# Side chains at an antibody interface with a Streptomyces I36 inhibitor

The target was a Streptomyces protein of peptidase inhibitor family I36: MAGPATADSSGASAAECPPGGSLCLYEGTDFTGERFTVSSLGPGGVCVSLVDHGWGDRARSAINTHSGHAAMFLNDDCLGGPYQVPGNSSLADFGSFVPKSVWVPAD

The starting binder was an antibody Fv with heavy and light variable domains: VH: EVQLVQSGAEVKKPGSSVKVSCKASGYTITEYYMHWVRQAPGQSLEWIGYINPKYGLADYNQKFKNRATLTVDNPTNTAYMELSSLRSEDTAFYYCVNFEKTTDYWGQGTLVTVSS VL: DIQLTQSPSTLSASVGDRVTITCRASESVSGFGRDFLTWFQQKPGKAPKLLMYAGSKLGSGVPSRFSGSGSGTEFTLTISSLQPDDFATYYCQQSGDGKWSFGQGTKVEVK

Predicted starting complex, target first:
């Protein structure tokens, strides 16, 4: 089950993306613009619909503070992928990949 | 009902270009990514690329990156695939396809024949 | 690039036979709680049709005599009792690296 969604219009930094188990998606490249944060609340990884949270086709960069890899998908329900966001790393520009759903690991 | 209707068959000379259209009905083309796939007669399927129709952003199989261009025209609910510098090995059926969850919708296919 | 190899390339079968088709990937196409392997059926002169997705899930309207199994690098499509409508070519397709590739196909033909 995905964690609650939050939105934050401030610029992104490692201190602002919660450490130790969050995927932070940003509307702009280079971690700019509004932020949507995804975490698994259970012991396993989870597929989260961005469309259901009003974030489909919006994210352009990400910071992943999970130790495990997260993944992004072209379509809802974690179909049409994966495109990986490595653990403890960031992607400043997704290019043409604009996700409709994501999978996040458990921490 | 969702339908993808493609433009008709084309006969082209080597070195020219072809632009295949794919008109969607029963849904708005910006709702789902559009993929393009080809199949030479008697051969397997080959992925060309996809386009995010909302932003007009495309990604391509490396094989086609310098020759293929995927576009959409939202007012006409139509996707396009253009392939330039045609050669005989580009002779194939070209398909547009999208996926709506567990259902695939394919165009009827467009035969492009490249011959002198 | 992930390469897919199907076996056999051609098989001859009769109505009622159990048919098994294998797809082997050069590297794992599994992860993130999913198998990124799809099976398509194609009849002569027609576009392909989704048969199985996510390795083992049936496409919409696909009869239950079709089943998929496997994970990682090896996947199997099984038809439990072949019907006349099932004589066709079957393709596996992967998206495990974010790009599509297809197997060379398996033609199931009348014995």
């Amino acid at each position: 089950m995905a964690g609650p969604a939050t939105a934050d219009s401030s610029g992104a930094s490692a201190a602002e993306c919660p450490p130790g188990g969050s995927l932070c998606l940003y509307e702009g490249t280079d971690f700019t613009g509004e932020r949507f944060t995804v975490s698994s609340l259970g012991p396993g990884g989870v597929c989260v619909s961005l469309v259901d949270h009003g974030w489909g086709d919006r994210a352009r960069s990400a910071i992943n503070t999970h130790s495990g890899h997260a993944a992004m998908f072209l379509n809802d329900d974690c179909l049409g992928g994966p495109y990986q966001v490595p653990g403890n790393s960031s992607l400043a520009d997704f290019g043409s990949f604009v996700p409709k759903s994501v999978w996040v690991p458990a921490d | 009902e969702v339908q993808l209707v493609q433009s008709g068959a084309e006969v082209k000379k080597p070195g020219s270009s072809v632009k295949v259209s794919c008109k969607a009905s029963g849904y708005t083309i910006t709702e789902y990514y559009m993929h393009w796939v080809r199949q030479a007669p008697g051969q397997s399927l080959e992925w060309i690329g996809y386009i995010n129709p909302k932003y007009g952003l495309a990604d391509y199989n490396q094989k086609f990156k310098n020759r293929a261009t995927l576009t959409v025209d939202n007012p006409t609910n139509t996707a396009y695939m253009e392939l330039s510098s045609l050669r005989s090995e580009d002779t194939a059926f070209y398909y547009c396809v999208n996926f709506e969850k567990t259902t695939d919708y394919w165009g009827q296919g467009t035969l492009v024949t490249v011959s002198s | 690039d992930i390469q897919l190899t199907q076996s056999p390339s051609t098989l001859s079968a009769s109505v009622g036979d159990r048919v098994t088709i294998t797809c082997r990937a050069s590297e794992s196409v599994s992860g993130f709680g999913r198998d990124f392997l799809t099976w398509f059926q194609q009849k002569p002169g027609k576009a392909p049709k989704l048969l199985m997705y996510a390795g083992s899930k049936l496409g919409s309207g696909v009869p239950s005599r079709f089943s998929g199994s496997g994970s990682g690098t090896e996947f199997t499509l099984t038809i439990s009792s072949l019907q006349p409508d099932d004589f066709a070519t079957y393709y596996c397709q992967q998206s495990g690296d974010g790009k599509w590739s297809f197997g060379q196909g398996t033609k199931v033909e009348v014995k």

All structures here were computer models, and every effect on binding was predicted from them rather than measured. Numbering runs sequentially along each chain, without an antibody scheme. Binder residues are labelled heavy or light, and unlabelled residues belong to the target.

## The site

The site consisted mostly of loops, with some strand residues alongside. In the starting model, the heavy chain covered Asp57, Leu74, Ser96, Val98 and Lys100, largely with tyrosines. The light chain followed the loop from Asp77 to Pro82, hydrogen bonding to its backbone, and set phenylalanines against a surface that included Phe73, Pro82 and Trp103.

At each step, a script made one or more swaps in the parent, the best design so far.

## Heavy CDR-H1 and CDR-H2, and light CDR-L3

Step 1 put arginine in place of heavy Asn52, and predicted affinity decreased sharply. The asparagine had only grazed Asp57, Ser96 and Val98, yet the variant could not be placed reliably on the target. A long, charged side chain may have been too much for this spot.

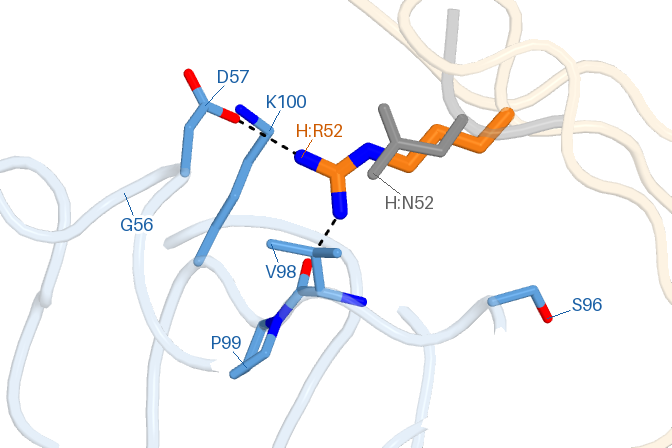
Arginine (orange) in place of heavy Asn52 (gray), with target residues including Asp57, Ser96 and Val98 in blue. These views use one predicted model apiece and draw its polar contacts as dashes; the text counts only contacts that most of the models share.

Step 2 combined leucine in place of heavy Tyr55 with threonine in place of light Ser95, and came out ahead in the prediction. The tyrosine had packed against Asp57 and Val98 and bonded to the Asp57 backbone, whereas leucine just brushed Arg60, Gly95 and Val98. Threonine kept serine's hydrogen bond to the Gly81 backbone.

Elsewhere, heavy Tyr50 and heavy Asn52 gained hydrogen bonds to Ser96, and heavy Lys54 formed a salt bridge with Asp57, while heavy Glu31 and heavy Tyr33 lost interactions with Lys100. CDR-H2 may have settled more favorably, but this step could not separate the swaps. Both were carried forward.

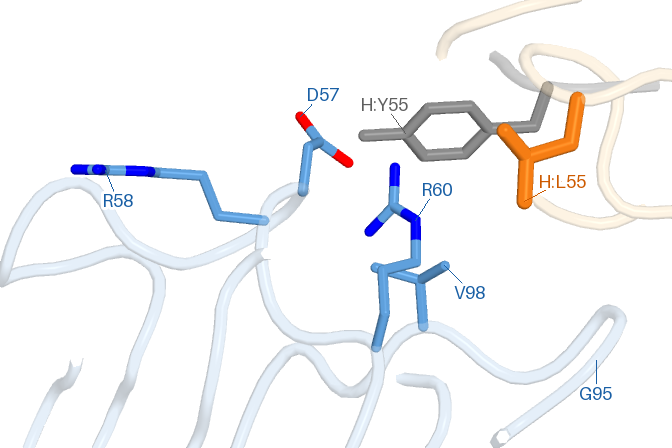
Leucine in place of heavy Tyr55, near Asp57, Arg60, Gly95 and Val98.

In step 3, lysine in place of heavy Glu31 left predicted affinity about level. Both residues merely skimmed Lys100, which probably explains why reversing the charge mattered so little. The parent kept its glutamate.

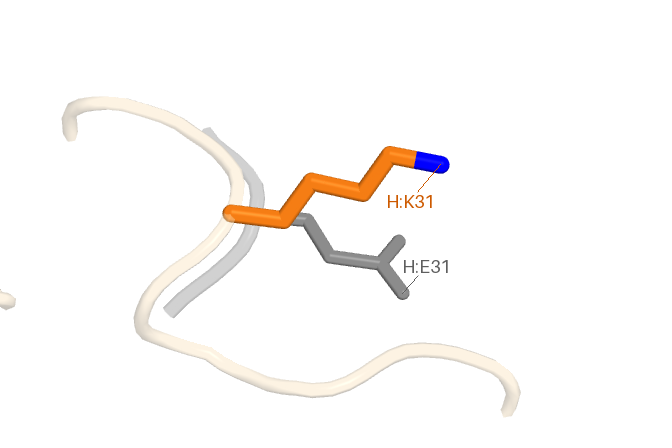
Lysine in place of heavy Glu31, with no target residue near enough to draw.

Step 4 paired methionine in place of heavy Asn52 with serine in place of light Thr95, and was far inferior by the score. Methionine lay against Val98 and Lys100, giving up asparagine's packing and backbone bond at Ser96. Serine rested on Gly80 and bonded to Gly81 backbone to backbone. Heavy Tyr50 lost its Ser96 bond, and light Phe36 came off Gly81. New contacts, including a salt bridge from heavy Lys101 to Asp76, apparently could not compensate.

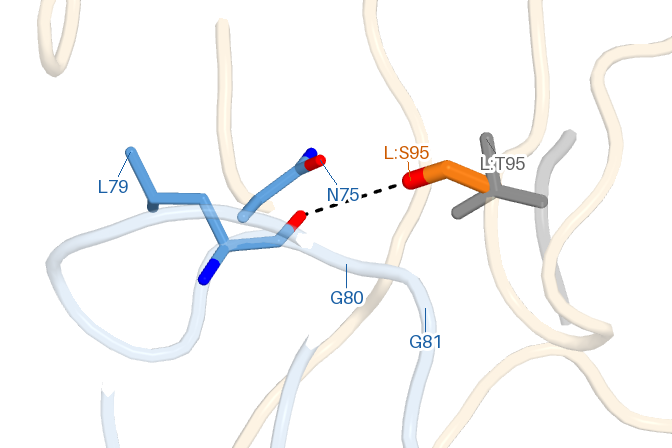
Serine in place of light Thr95, near Gly80 and Gly81, with the old binder laid onto the new pose.

Isoleucine in place of heavy Leu55, in step 5, made no real difference to the prediction and was not kept. It leaned on Ser96, where leucine had lightly touched Arg60, Gly95 and Val98. The position seemed to accept either shape of mid-sized hydrophobic side chain.

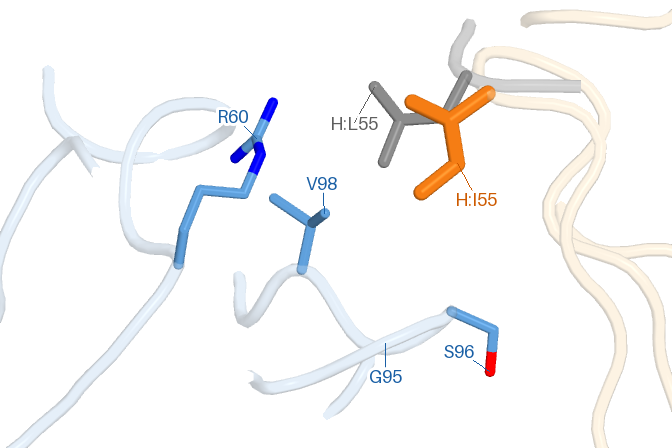
Isoleucine in place of heavy Leu55, beside Arg60, Gly95, Ser96 and Val98.

Step 6 tried serine in place of light Thr95 alone, a swap expected to reduce affinity. Both residues bonded to the Gly81 backbone, and heavy Glu31 even regained a backbone bond to Lys100, so the contacts did not explain the loss. Threonine's extra methyl group may have helped orient its hydroxyl. The result supported a role for threonine in step 2, and the steeper fall in step 4 suggested that methionine had carried its own cost.

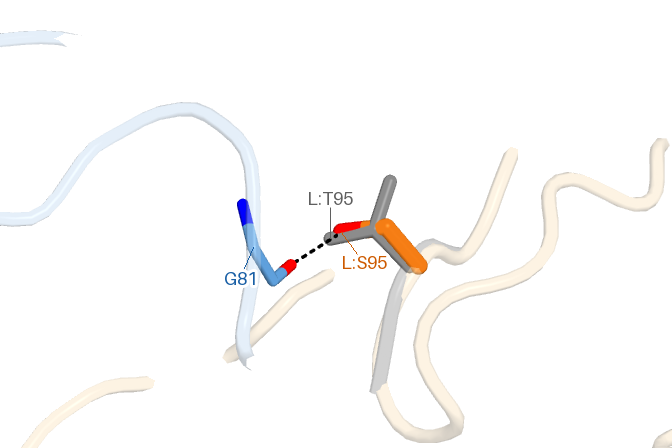
Serine in place of light Thr95, next to Gly81.

## The surface around the target's Leu74 and Ser96

With arginine in place of heavy Tyr50, step 7 came out behind in the prediction. Tyrosine had lain against Leu74 and Ser96 and hydrogen bonded to the latter, while arginine kept only the Leu74 contact. Heavy Tyr33 and heavy Asp59 picked up bonds to Ser96, but these seemed a poor substitute for a ring that both packed and bonded.

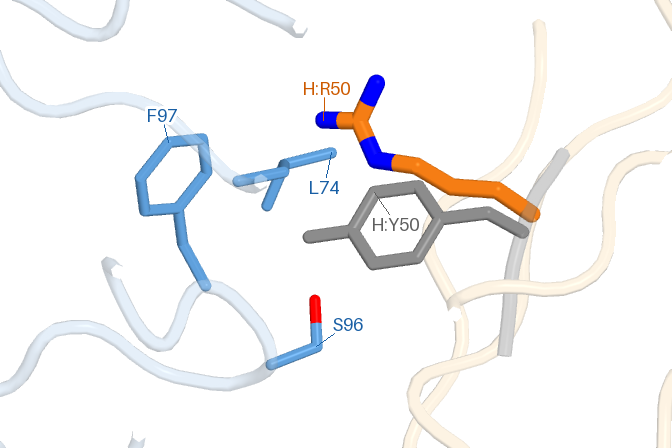
Arginine in place of heavy Tyr50, with Leu74, Ser96 and Phe97.

Step 8 put phenylalanine in place of heavy Tyr33 and aspartate in place of heavy Asn52. Predicted affinity fell steeply, and no trustworthy binding arrangement emerged. In the parent, the tyrosine had bonded to the backbone of Val98 and the asparagine to that of Ser96. Each swap removed a side-chain hydrogen bond donor, and aspartate also brought negative charge near Asp57. Either or both could have been responsible.

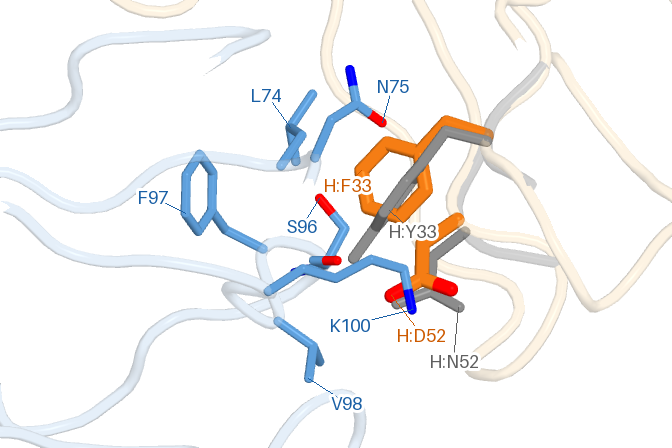
Phenylalanine in place of heavy Tyr33 and aspartate in place of heavy Asn52, laid onto the earlier pose near Leu74, Ser96 and Val98.

Valine in place of heavy Tyr50 made step 9 far inferior by the score. It hardly reached Leu74 and lost Ser96 altogether. Together with the milder loss for arginine, this suggested that the position needed length to reach Leu74, and that hydrophobicity alone was not enough.

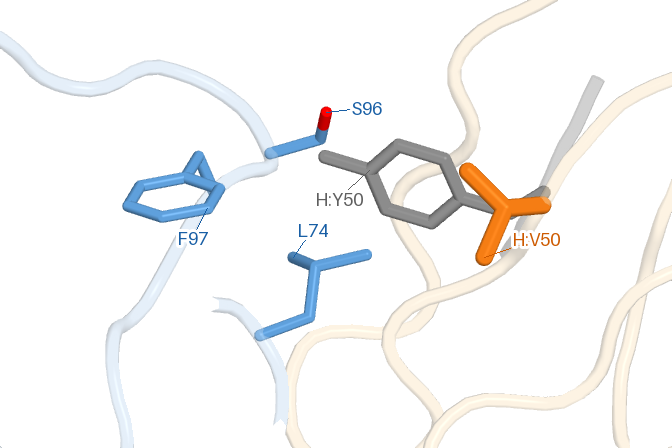
Valine in place of heavy Tyr50, with Leu74, Ser96 and Phe97.

In step 10, asparagine in place of heavy Leu55 decreased predicted affinity. Its glancing contacts with Gly95, Ser96 and Val98 resembled leucine's and offered little explanation. Since isoleucine had been tolerated, a nonpolar side chain may have suited the neighborhood of Val98 better than an amide.

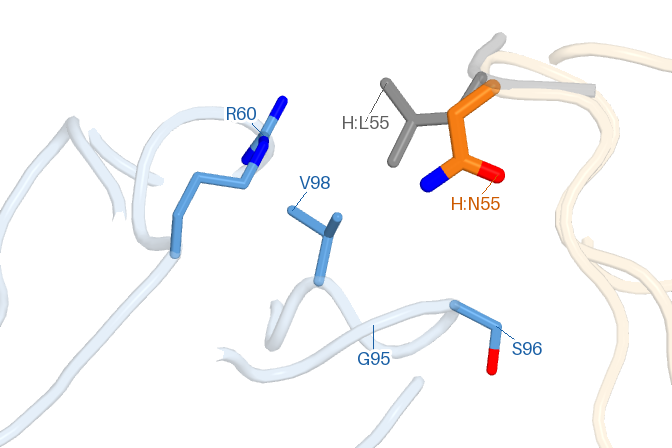
Asparagine in place of heavy Leu55, near Arg60, Gly95, Ser96 and Val98.

## The target loop from Asp77 to Pro82

Step 11 introduced aspartate in place of heavy Thr102, in CDR-H3, and was expected to enhance affinity. Threonine had grazed Leu79, while aspartate made no consistent target contact. Its neighbor, heavy Lys101, now rested against Leu79, as lysine's long hydrocarbon stem allows. The benefit was therefore probably indirect, perhaps through the loop's shape. The aspartate joined the parent.

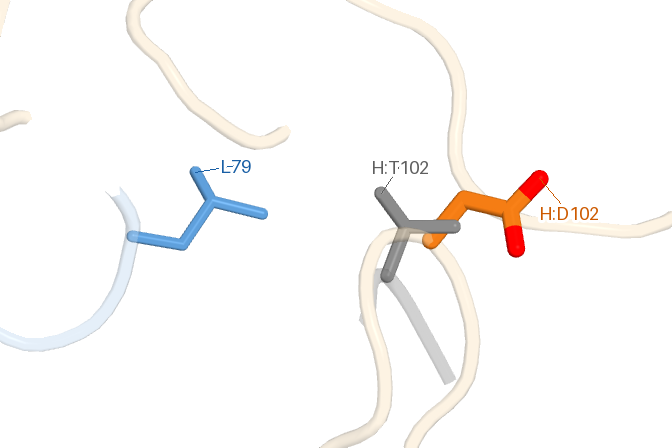
Aspartate in place of heavy Thr102, with Leu79.

Step 12, valine in place of light Phe36, came out far behind in the prediction. The phenylalanine had spanned Phe73, Gly81 and Pro82, and without it the model gave no dependable placement. An aromatic ring can lie flat against glycine and proline, covering a surface that valine was probably too small to fill.

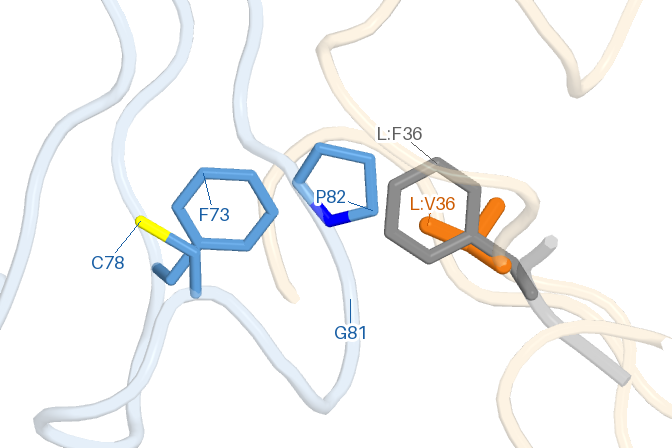
Valine in place of light Phe36, near Phe73, Gly81 and Pro82.

Predicted affinity held steady in step 13, with lysine in place of light Arg34. Lysine preserved the hydrogen bond to the Asp77 backbone and also lay along Cys78 and Leu79. Either long, positively charged donor appeared adequate, and the arginine stayed.

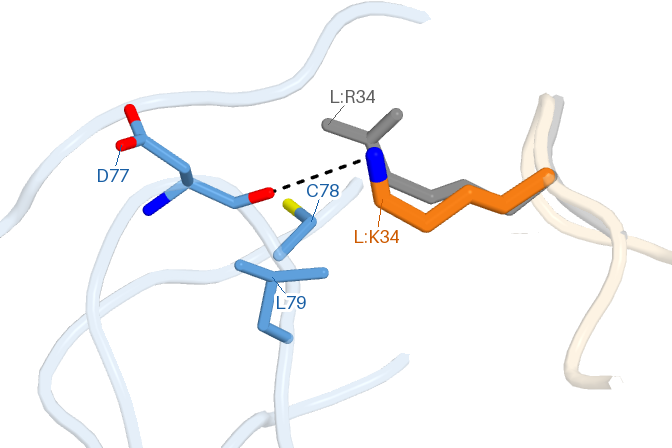
Lysine in place of light Arg34, beside Asp77, Cys78 and Leu79.

## The Ser96 and Pro82 sides of the site

Step 14 put asparagine in place of heavy Asp59 and roughly tied with the parent by the score. Each made only faint contact with Ser96, so the charge seemed unimportant here. The swap was not retained.

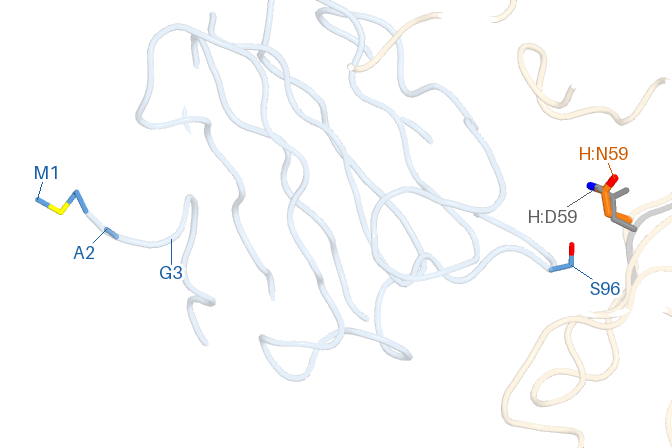
Asparagine in place of heavy Asp59, with Ser96 and the target's Met1, Ala2 and Gly3.

Step 15 returned to isoleucine in place of heavy Leu55, now alongside heavy Asp102, and predicted affinity was essentially unchanged. Packing against Ser96 again replaced leucine's scattered, slight contacts, apparently an even trade. Leucine remained.

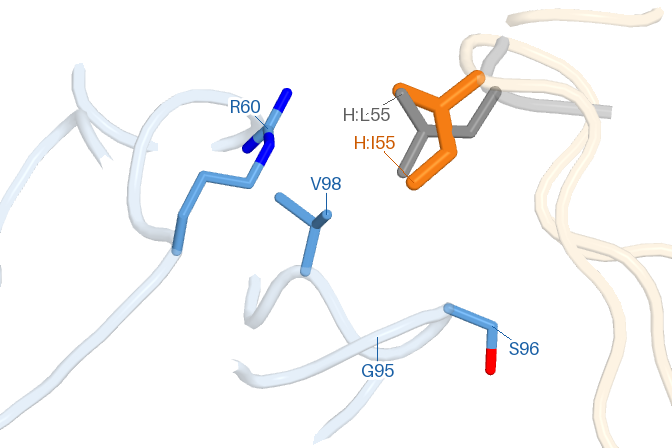
Isoleucine in place of heavy Leu55, with Arg60, Gly95, Ser96 and Val98.

In step 16, aspartate in place of light Gly96 increased predicted affinity. Glycine had brushed Pro82, and aspartate did little more, skimming Gly81 and Pro82. Next door, however, light Asp97 gained a backbone-to-backbone hydrogen bond with Pro82 and settled against Tyr83, while heavy Tyr33 recovered its packing with Lys100. Replacing flexible glycine may have favored a CDR-L3 shape that matched the target's backbone. This variant became the parent.

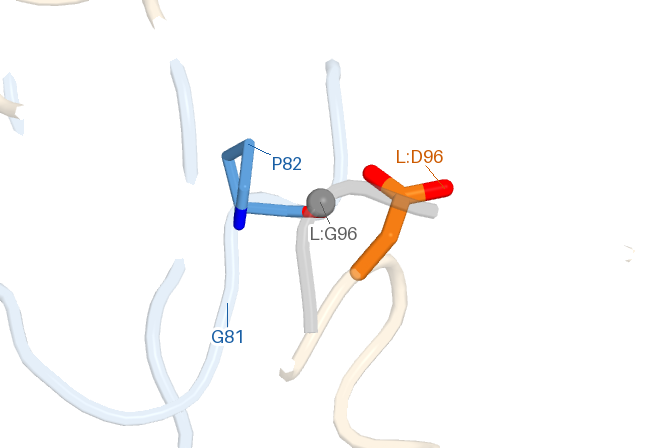
Aspartate in place of light Gly96, near Gly81 and Pro82, with the old binder laid onto the new pose.

Glycine in place of heavy Tyr33, in step 17, was inferior by the score. Tyrosine had packed against Leu74 and Lys100 and bonded to the Val98 backbone, whereas glycine held no lasting contact, which likely accounted for the decline. Removing the whole side chain cost less than the paired swaps of step 8. That cast suspicion on heavy Asp52 there, although the parents differed and that swap was never tested alone.

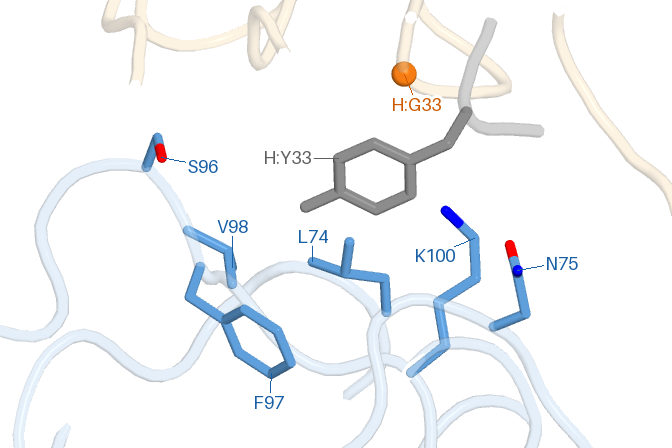
Glycine in place of heavy Tyr33, near Leu74, Val98 and Lys100.

Step 18 put tyrosine in place of light Phe32 and came out about even in the prediction. The ring still sat against His69, Ala71, Pro82 and Trp103, and its backbone still bonded to Trp103. Packing against Gln84 gave way to a hydrogen bond, which may have been worth little more than the bonds to water it displaced. Phenylalanine was kept.

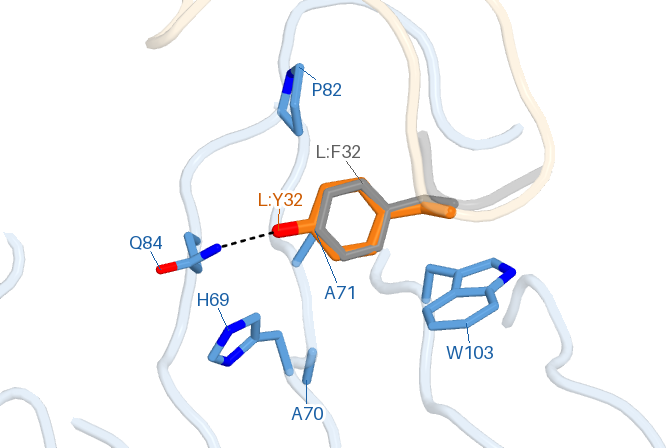
Tyrosine in place of light Phe32, among His69, Ala71, Pro82, Gln84 and Trp103.

## The whole interface

The best design overall was the one from step 16: VH: EVQLVQSGAEVKKPGSSVKVSCKASGYTITEYYMHWVRQAPGQSLEWIGYINPKLGLADYNQKFKNRATLTVDNPTNTAYMELSSLRSEDTAFYYCVNFEKDTDYWGQGTLVTVSS VL: DIQLTQSPSTLSASVGDRVTITCRASESVSGFGRDFLTWFQQKPGKAPKLLMYAGSKLGSGVPSRFSGSGSGTEFTLTISSLQPDDFATYYCQQTDDGKWSFGQGTKVEVK

It carried leucine in place of heavy Tyr55, aspartate in place of heavy Thr102, threonine in place of light Ser95 and aspartate in place of light Gly96. Its interface was modelled with confidence, and its predicted affinity was far above that of the start.

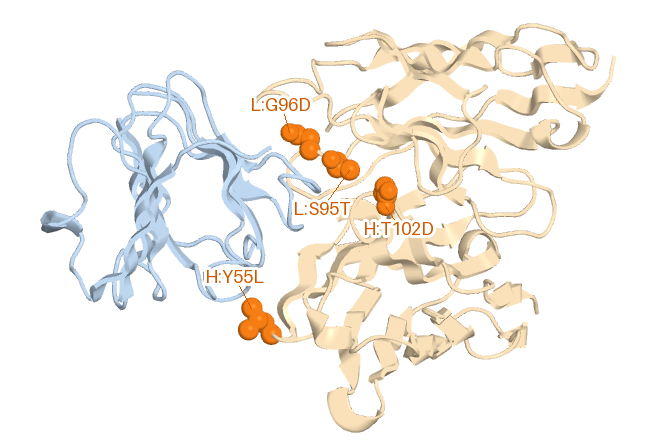
The final complex, with the target in pale blue, the binder in pale orange and the side chains that differ from the start as orange spheres.

The predictions favored aromatic rings on the target's nonpolar patches, backed by hydrogen bonds to its loops. On the heavy chain, that meant heavy Tyr33 and heavy Tyr50 against Leu74, bonding to Val98 and Ser96 respectively. They also favored the small, neutral amide of heavy Asn52, which bonded to Asp57 in the final model, and leucine or isoleucine at heavy position 55.

On the light chain, the favored residues were phenylalanine at position 36, phenylalanine or tyrosine at 32, arginine or lysine at 34, and threonine at 95. Aspartates at heavy 102 and light 96 hardly met the target, and seemed to help by letting their neighbors engage Leu79, Pro82 and Tyr83.

By the same predictions, the things to avoid were losing the rings at heavy 33, heavy 50 or light 36, placing a long or charged residue at heavy 52, and using asparagine at heavy 55 or serine at light 95.